User: A phenylalanine at the very end of the target's chain lies beside a helix lined with charged side chains. This is the site on a bacterial protein, the bacteriophage T5 Orf172 DNA-binding domain-containing protein, and the binder is an antibody Fv.

Target: MESGIYIVTLNNEASTSVNAHDPRIADRCIRVNRANCKIGKAKDLEARKKNYFTTFGEANVNFRILARLANIEVAETAIKAKLIHFRIRGTTGRPNEWLENIQAEEVIGVVLQTLKDLERMGRITIQSWGINTTNF

Starting design: VH: EVQLQESGPGLAKPSQTLSLTCSVTGSSVTFVKINWIRKFPGNKLEYMGYIFGLFVKDYNPSLKSQISITRDTSKNHYYLQLNSVTTEDTATYYCARANFFNDYFAVWGTGTTVTVSS VL: DIVLTQSPASLPVSLGQRATISCRASKSAQSQGKNYIHWYQQKPGQPPKPLIYLASNLFSGVPARFSGSGSGTDFTLNIHPVEEEDAATYYCQHSLQVPLTFGGGTKLEIK

In silico complex, binder last:
């Protein structure tokens, strides 16, 4: 069981409710497609990936581990603060964790820089990077 | 590999805005962090700031009120703007690619010299 | 800001001898076991060239006569044996936090 920070992107062109698996609330939830992405944390990255497969279908989900670390709450809090302006706001006006109007590549950059800065400050310890870093 | 080349006006007058360009060429790089460093007469180096992607940037606090670093992905160009220059801004300006995780400067441009005088 | 103080400012040395360049940081450059100090060589008319990263690791293609050591606040670049092509100005740099800063430089001269 490994904890960390991840990004999810989608392949579906037609928008899908973020709660598509629960028909009682699916119509009330924001809808997402390949133009969107989400940053998340998990104490068990493999189990979290499977939850996305259940919601969106395995063929539609690209789940990428960005970093493995224990102190995921500190990491996610800092990342969310930097991405607040890209969070989708539904009809209630409340920000969702899903993002719009930003490319996944730019979001990954925000996450990696934030995590690196936190590590240098001694607030987190990166156990491993989940992306290929040999070309940085 | 990645190659960097600075360009700029060579000469500027006090109170003007200095505009420099860093042109980046080479193999594909998704997460390039571009930094600006200048070297004064007398050989002192000063870190000016960085940009990573379109939105992630930070500046030397001593320059924060004057400096802007931006990127144009269509041309793979990076820009440095320094407002309200004085003769103390006379320097050779470098752009440099840092190793992302350790922030040592692995690749430097050749530099462009700017003289600020009346 | 972290201030890096290099000494000496000028270092005349004979061919084949050892050159020792000091870099002292005003605050520790160490975090979580890594020392964020790097060394560069700059010859006239050229941009700086990386030599050492993280205090002691040789950059690819750098001759083994270059070595780096130190931790915390005190760091050293050693060149042994000194060769003609080593005549240059040497800078240390920290990367613990913004602003990144450089030492004032050490000019190595072959006498």

How should I read the outcomes?

Model: Structures and binding changes alike come from a prediction for each variant, with nothing measured. Each round builds on the best design so far and is compared with it. Numbering is sequential along each chain.

User: The first round puts asparagine in place of heavy-chain Thr30, histidine in place of Lys33 and methionine in place of Phe55, plus tyrosine in place of light-chain Gln32. What happens?

Model: Computed binding goes down sharply. Light-chain Gln32 hydrogen-bonds to the target's Thr125 and the backbone of Glu119 and Ile124, and tyrosine keeps only the Ile124 bond. Heavy-chain positions 30, 33 and 55 also loosen their hold on the target's Glu105, Gln113 and Ile102, respectively, so no single mutation can be blamed.

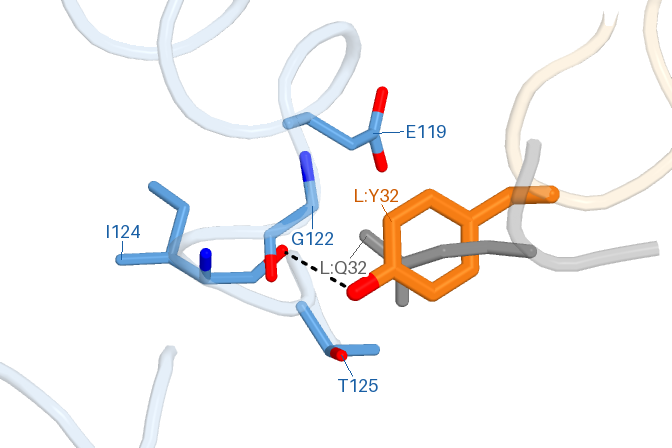
Tyrosine (orange) in place of light-chain Gln32 (gray), with the target's Glu119, Gly122, Ile124 and Thr125 in blue. Only one of the repeated predictions is pictured each time, with dashes for its possible hydrogen bonds; a bond that most other predictions lack is treated as absent in the text.

User: What about lysine in place of heavy-chain Phe101 and tyrosine in place of Asn102?

Model: The pair is predicted to be beneficial and is carried forward. Lysine still lies against the target's Trp129 but leaves Thr133, and tyrosine makes no lasting contact. The gain may be indirect: heavy-chain Val32 and Arg97 now touch the target's terminal Phe136, and heavy-chain Lys33 bonds to it backbone to backbone.

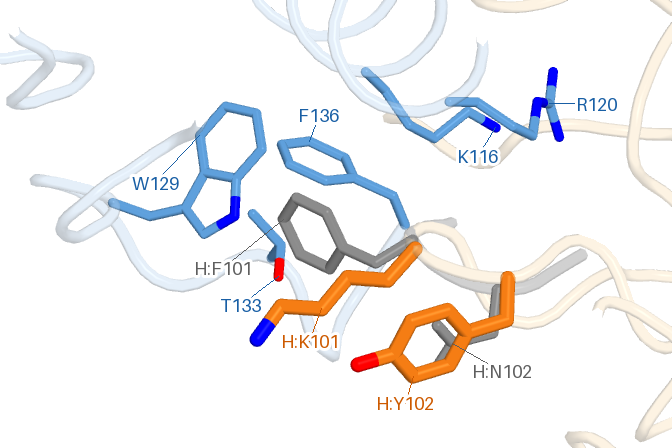
Lysine and tyrosine in place of heavy-chain Phe101 and Asn102, with the target's Trp129, Thr133 and Phe136.

User: Lysine in place of heavy-chain Leu54, serine in place of Arg97 and glutamine in place of Asp103?

Model: This variant is predicted to bind far worse. Heavy-chain Asp103 forms salt bridges with the target's Lys116 and Arg120, which uncharged glutamine cannot do. Serine also gives up arginine's contacts with the target's Thr134 and Phe136, and lysine keeps only a backbone bond to Glu106.

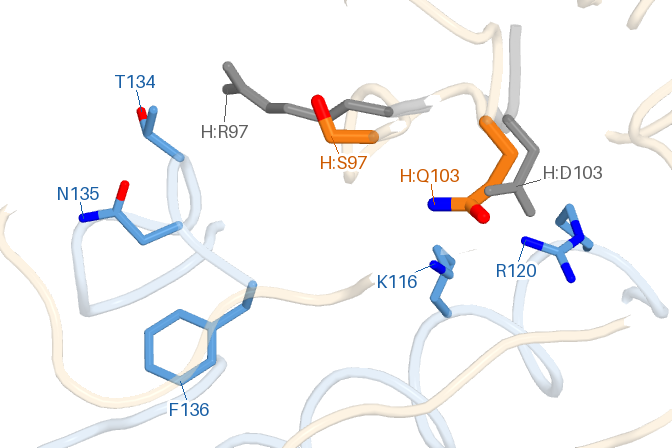
Serine and glutamine in place of heavy-chain Arg97 and Asp103, with the target's Lys116, Arg120, Thr134 and Phe136.

User: And leucine in place of heavy-chain Val32, with asparagine in place of Phe100?

Model: They are expected to hurt badly. Heavy-chain Phe100, in the third binding loop, nestles among the target's Leu112, Lys116, Thr133 and Phe136. Small, polar asparagine keeps only Phe136 of these, probably leaving the pocket underfilled. Leucine also loses valine's contact with Phe136.

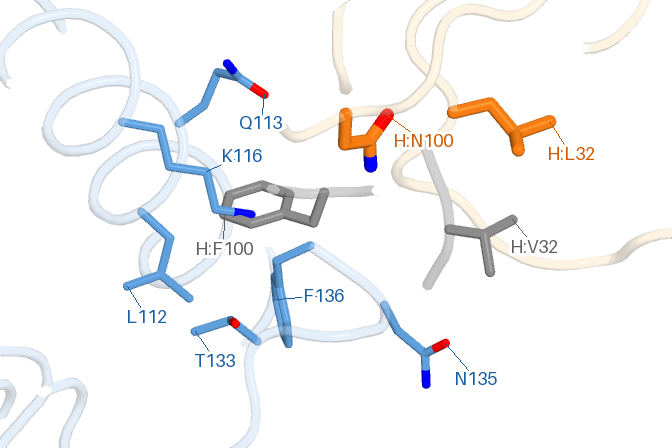
Asparagine and leucine in place of heavy-chain Phe100 and Val32, with the target's Leu112, Lys116, Thr133 and Phe136.

User: How do lysine in place of light-chain Gln32 and glutamine in place of Tyr36 fare?

Model: They are predicted to be neutral and are not kept. Lysine trades the hydrogen bonds at position 32 for a salt bridge with the target's Glu119, which may compensate. Position 36 lets go of the target's Arg120.

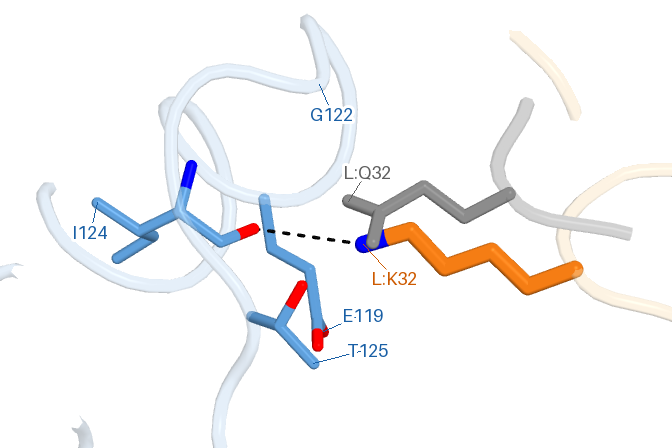
Lysine in place of light-chain Gln32, with the target's Glu119, Ile124 and Thr125.

User: Take leucine in place of heavy-chain Thr30, glutamine in place of Val32 and histidine in place of Leu54, plus isoleucine in place of light-chain Ser31.

Model: The set is predicted to be harmful. Leucine settles against the target's Glu105 and histidine adds a hydrogen bond to Glu106, but glutamine only grazes Phe136. Isoleucine, lacking a hydroxyl, cannot keep serine's bond to the backbone of the target's Arg120.

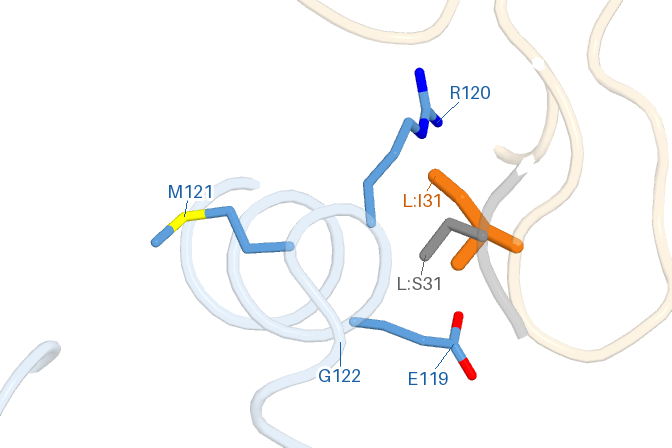
Isoleucine in place of light-chain Ser31, with the target's Glu119, Arg120 and Met121.

User: Phenylalanine in place of heavy-chain Tyr50 and leucine in place of Phe100?

Model: Computed binding goes down. Position 50 still rests on the target's Gln113. Leucine reaches the target's Leu112 and Phe136 but loses Lys116 and Thr133, suggesting that this pocket needs a broad ring as well as a nonpolar surface.

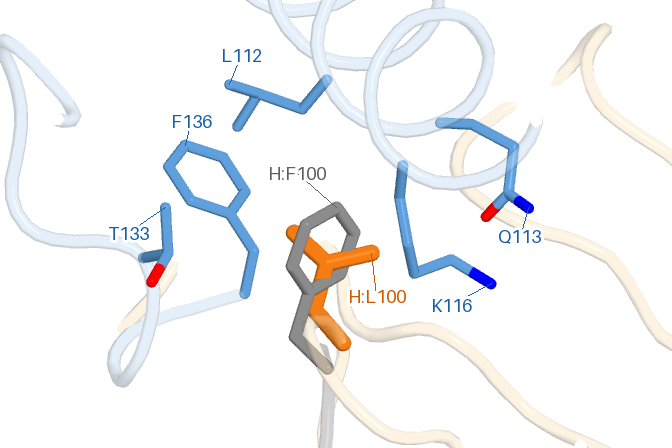
Leucine in place of heavy-chain Phe100, with the target's Leu112, Lys116, Thr133 and Phe136.

User: What of arginine in place of heavy-chain Lys33 and leucine in place of Phe52, with histidine in place of light-chain Tyr36 and isoleucine in place of Leu96?

Model: They are predicted to be harmless but bring no gain, and are dropped. Leucine preserves the packing on the target's Gly109 and Phe136, and isoleucine remains peripheral. Arginine loses the bonds to the target's Gln113 and Phe136, and histidine leaves Arg120. The contacts don't explain why these losses are tolerated.

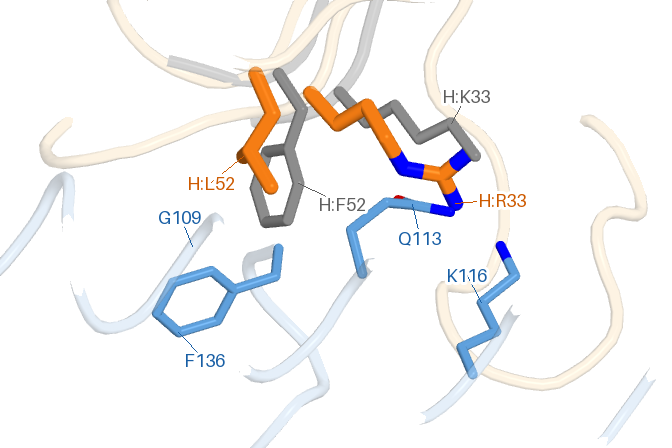
Leucine and arginine in place of heavy-chain Phe52 and Lys33, with the target's Gly109, Gln113, Lys116 and Phe136.

User: Glutamine in place of heavy-chain Tyr50 and valine in place of Phe52?

Model: These are predicted to be strongly deleterious. Glutamine merely brushes the target's Gln113, where tyrosine lies snugly. Valine touches Gln113 but leaves Gly109 and Phe136. Glycine exposes a flat patch of helix, and valine may be too short to cover it.

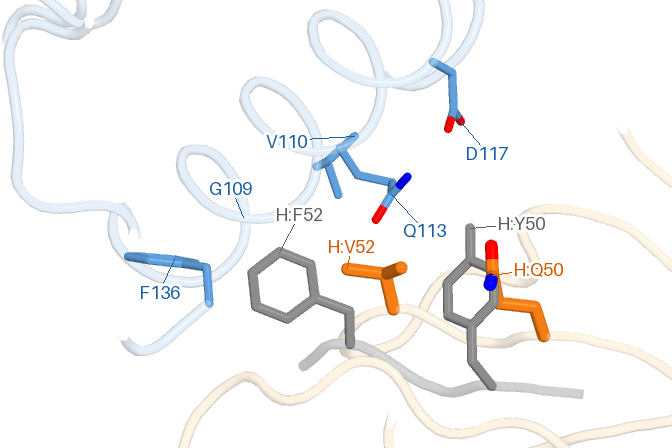
Valine and glutamine in place of heavy-chain Phe52 and Tyr50, with the target's Gly109, Gln113 and Phe136.

User: Consider histidine in place of heavy-chain Tyr50 and tyrosine in place of Phe100, with phenylalanine in place of light-chain Tyr36 and threonine in place of Ser95.

Model: Computed binding goes down steeply. Both light-chain positions keep their contacts with the target's Arg120, which points toward the heavy chain. There, histidine loses the target's Gln113, while tyrosine bonds to the backbone of Leu112 but gives up Thr133 and the hydrogen bond to Lys116.

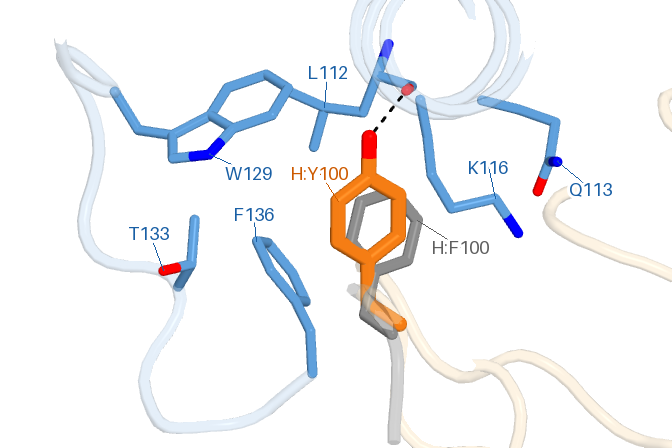
Tyrosine in place of heavy-chain Phe100, with the target's Leu112, Lys116, Thr133 and Phe136.

User: In the heavy chain, what about leucine in place of Phe31, isoleucine in place of Val32, threonine in place of Leu54 and leucine in place of Phe55?

Model: This variant is predicted to bind better and becomes the best design so far. Heavy-chain Leu31 shifts from the target's Glu105 and Glu106 to Ile108, a better match for a nonpolar side chain, while keeping Gly109 and Phe136. Threonine adds a hydrogen bond to the target's Glu106, and heavy-chain Leu55 picks up Phe86, though isoleucine only skims Phe136. The credit cannot be divided among them.

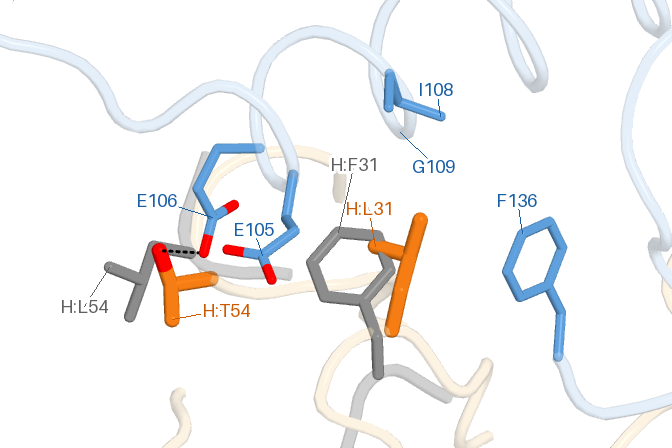
Leucine and threonine in place of heavy-chain Phe31 and Leu54, with the target's Glu105, Glu106, Ile108 and Gly109.

User: Asparagine in place of heavy-chain Asp103 and tryptophan in place of light-chain Gln32?

Model: The pair is expected to hurt greatly. Asparagine has aspartate's shape without its charge, and the salt bridges to the target's Lys116 and Arg120 vanish. Bulky tryptophan makes none of glutamine's hydrogen bonds, and neighbouring light-chain residues lose the target's Arg120 too.

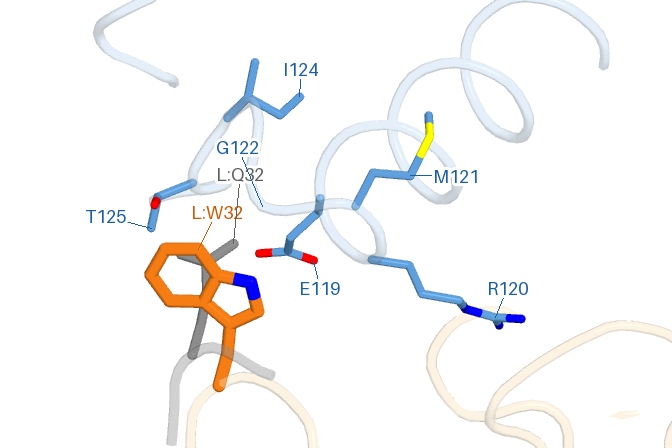
Tryptophan in place of light-chain Gln32, with the target's Glu119, Arg120, Ile124 and Thr125.

User: Tyrosine in place of heavy-chain Thr30, histidine in place of Lys33 and aspartate in place of Ala106?

Model: These are expected to help, and they are kept. Tyrosine stretches across the target's Glu105 and Glu106 and hydrogen-bonds to the latter, whereas threonine scarcely reaches Glu105. Histidine keeps the bonds to the target's Gln113 and Phe136 while plausibly easing repulsion from Lys116. It also appears in the first round's unfavorable set, so context may matter. Aspartate has no stable target contact.

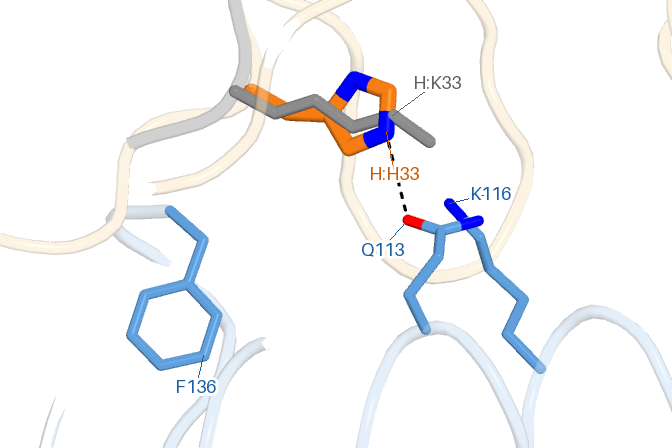
Histidine in place of heavy-chain Lys33, with the target's Gln113, Lys116 and Phe136.

User: What follows from phenylalanine in place of heavy-chain Val29, threonine in place of Arg97 and tyrosine in place of Phe100, plus glutamine in place of light-chain Tyr36?

Model: The combination is predicted to be very harmful. Position 29 spreads along the target's tail, but threonine and tyrosine both lose Phe136. Tyrosine also packs less against the target's Gln113 and Lys116, and glutamine leaves Arg120.

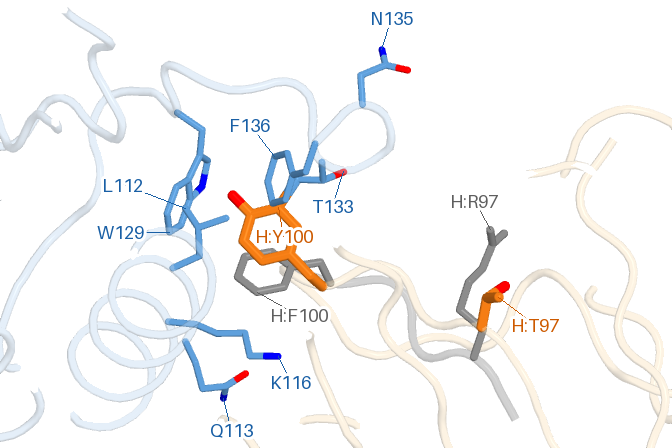
Tyrosine and threonine in place of heavy-chain Phe100 and Arg97, with the target's Gln113, Lys116 and Phe136.

User: And phenylalanine in place of heavy-chain Val29 with isoleucine in place of Leu55?

Model: They are predicted to be neutral, so the best design so far stands. Phenylalanine exchanges the target's Phe136 for Asn135. Isoleucine keeps the target's Phe86 and trades Ile102 and Glu106 for Val110, apparently a comparable nonpolar fit.

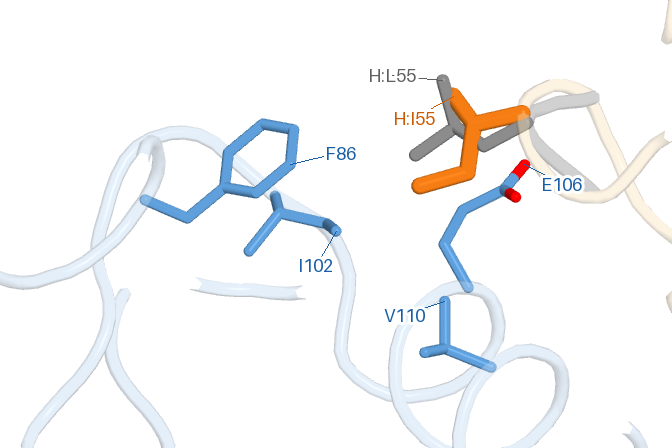
Isoleucine in place of heavy-chain Leu55, with the target's Phe86, Ile102, Glu106 and Val110.

User: Phenylalanine in place of heavy-chain Leu31 and glycine in place of light-chain Gln32?

Model: This variant is predicted to bind worse. Phenylalanine keeps leucine's contacts and adds the target's Glu105, though heavy-chain His33 and Arg97 slip from Phe136. Glycine, with no side chain, loses every contact with the target from Glu119 to Thr125, a likely cost.

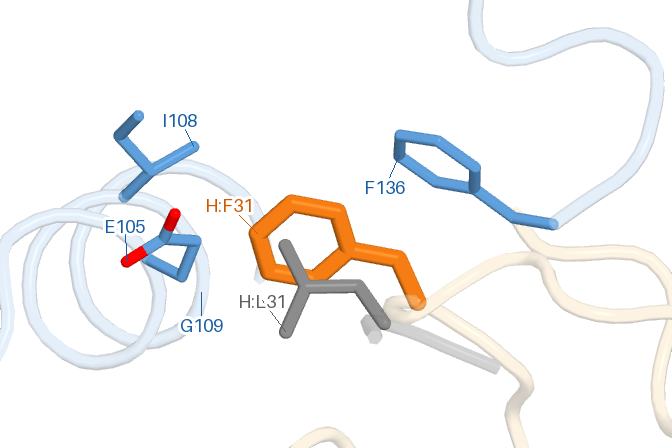
Phenylalanine in place of heavy-chain Leu31, with the target's Glu105, Ile108, Gly109 and Phe136.

User: Tyrosine in place of heavy-chain Leu31 and valine in place of Ile32, with methionine in place of light-chain Tyr36?

Model: Computed binding goes down. Tyrosine adds a bond to the backbone of the target's Glu105, but valine and methionine only graze Phe136 and Arg120, respectively. Heavy-chain His33 again loses its backbone bond to the target's Phe136, hinting that a ring at position 31 fits this design poorly.

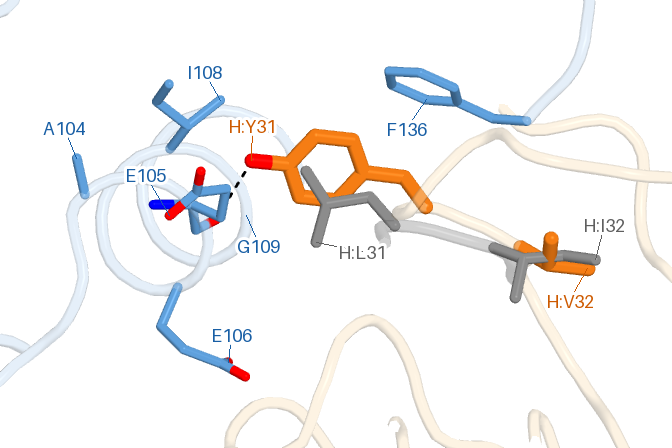
Tyrosine and valine in place of heavy-chain Leu31 and Ile32, with the target's Glu105, Ile108 and Phe136.

User: Which design is best overall, and what does this target want?

Model: The design from round thirteen, which also carries the mutations of rounds two and eleven, is predicted to bind far better than the start, with a confidently modelled interface.

Final design: VH: EVQLQESGPGLAKPSQTLSLTCSVTGSSVYLIHINWIRKFPGNKLEYMGYIFGTLVKDYNPSLKSQISITRDTSKNHYYLQLNSVTTEDTATYYCARANFKYDYFDVWGTGTTVTVSS VL: DIVLTQSPASLPVSLGQRATISCRASKSAQSQGKNYIHWYQQKPGQPPKPLIYLASNLFSGVPARFSGSGSGTDFTLNIHPVEEEDAATYYCQHSLQVPLTFGGGTKLEIK

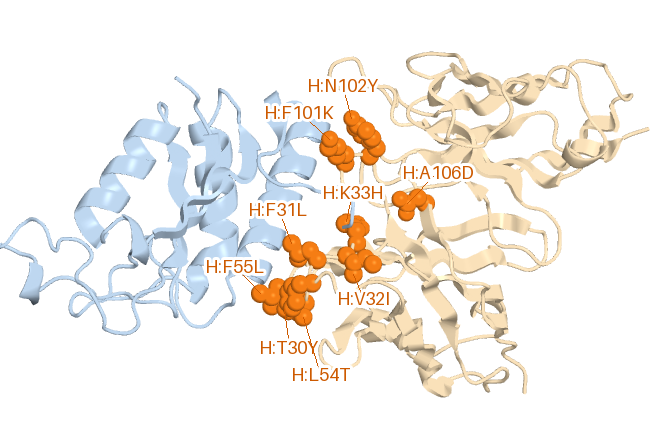
The final complex, with the target pale blue, the binder pale orange and side chains that differ from the start as orange spheres.

The predictions favor enclosing the target's Phe136 with heavy-chain Leu31, Ile32, Phe52, Arg97 and Phe100, while heavy-chain His33 bonds to its backbone. Along the target's helix, they favor heavy-chain Tyr30 and Thr54 donating hydrogen bonds to Glu106, leucine or isoleucine at heavy-chain 55 against Phe86, and heavy-chain Tyr50 on Gln113. Heavy-chain Asp103 supplies the negative charge for the target's Lys116 and Arg120. Light-chain 32 seems to need a long polar side chain, glutamine or lysine, near the target's Glu119.

Mutations always come in groups here, so each preference is an inference. With that caution, the predictions argue against replacing heavy-chain Phe100, Tyr50 or Arg97, neutralizing heavy-chain Asp103, shrinking heavy-chain 52 to valine, or putting a ring or glycine at light-chain 32.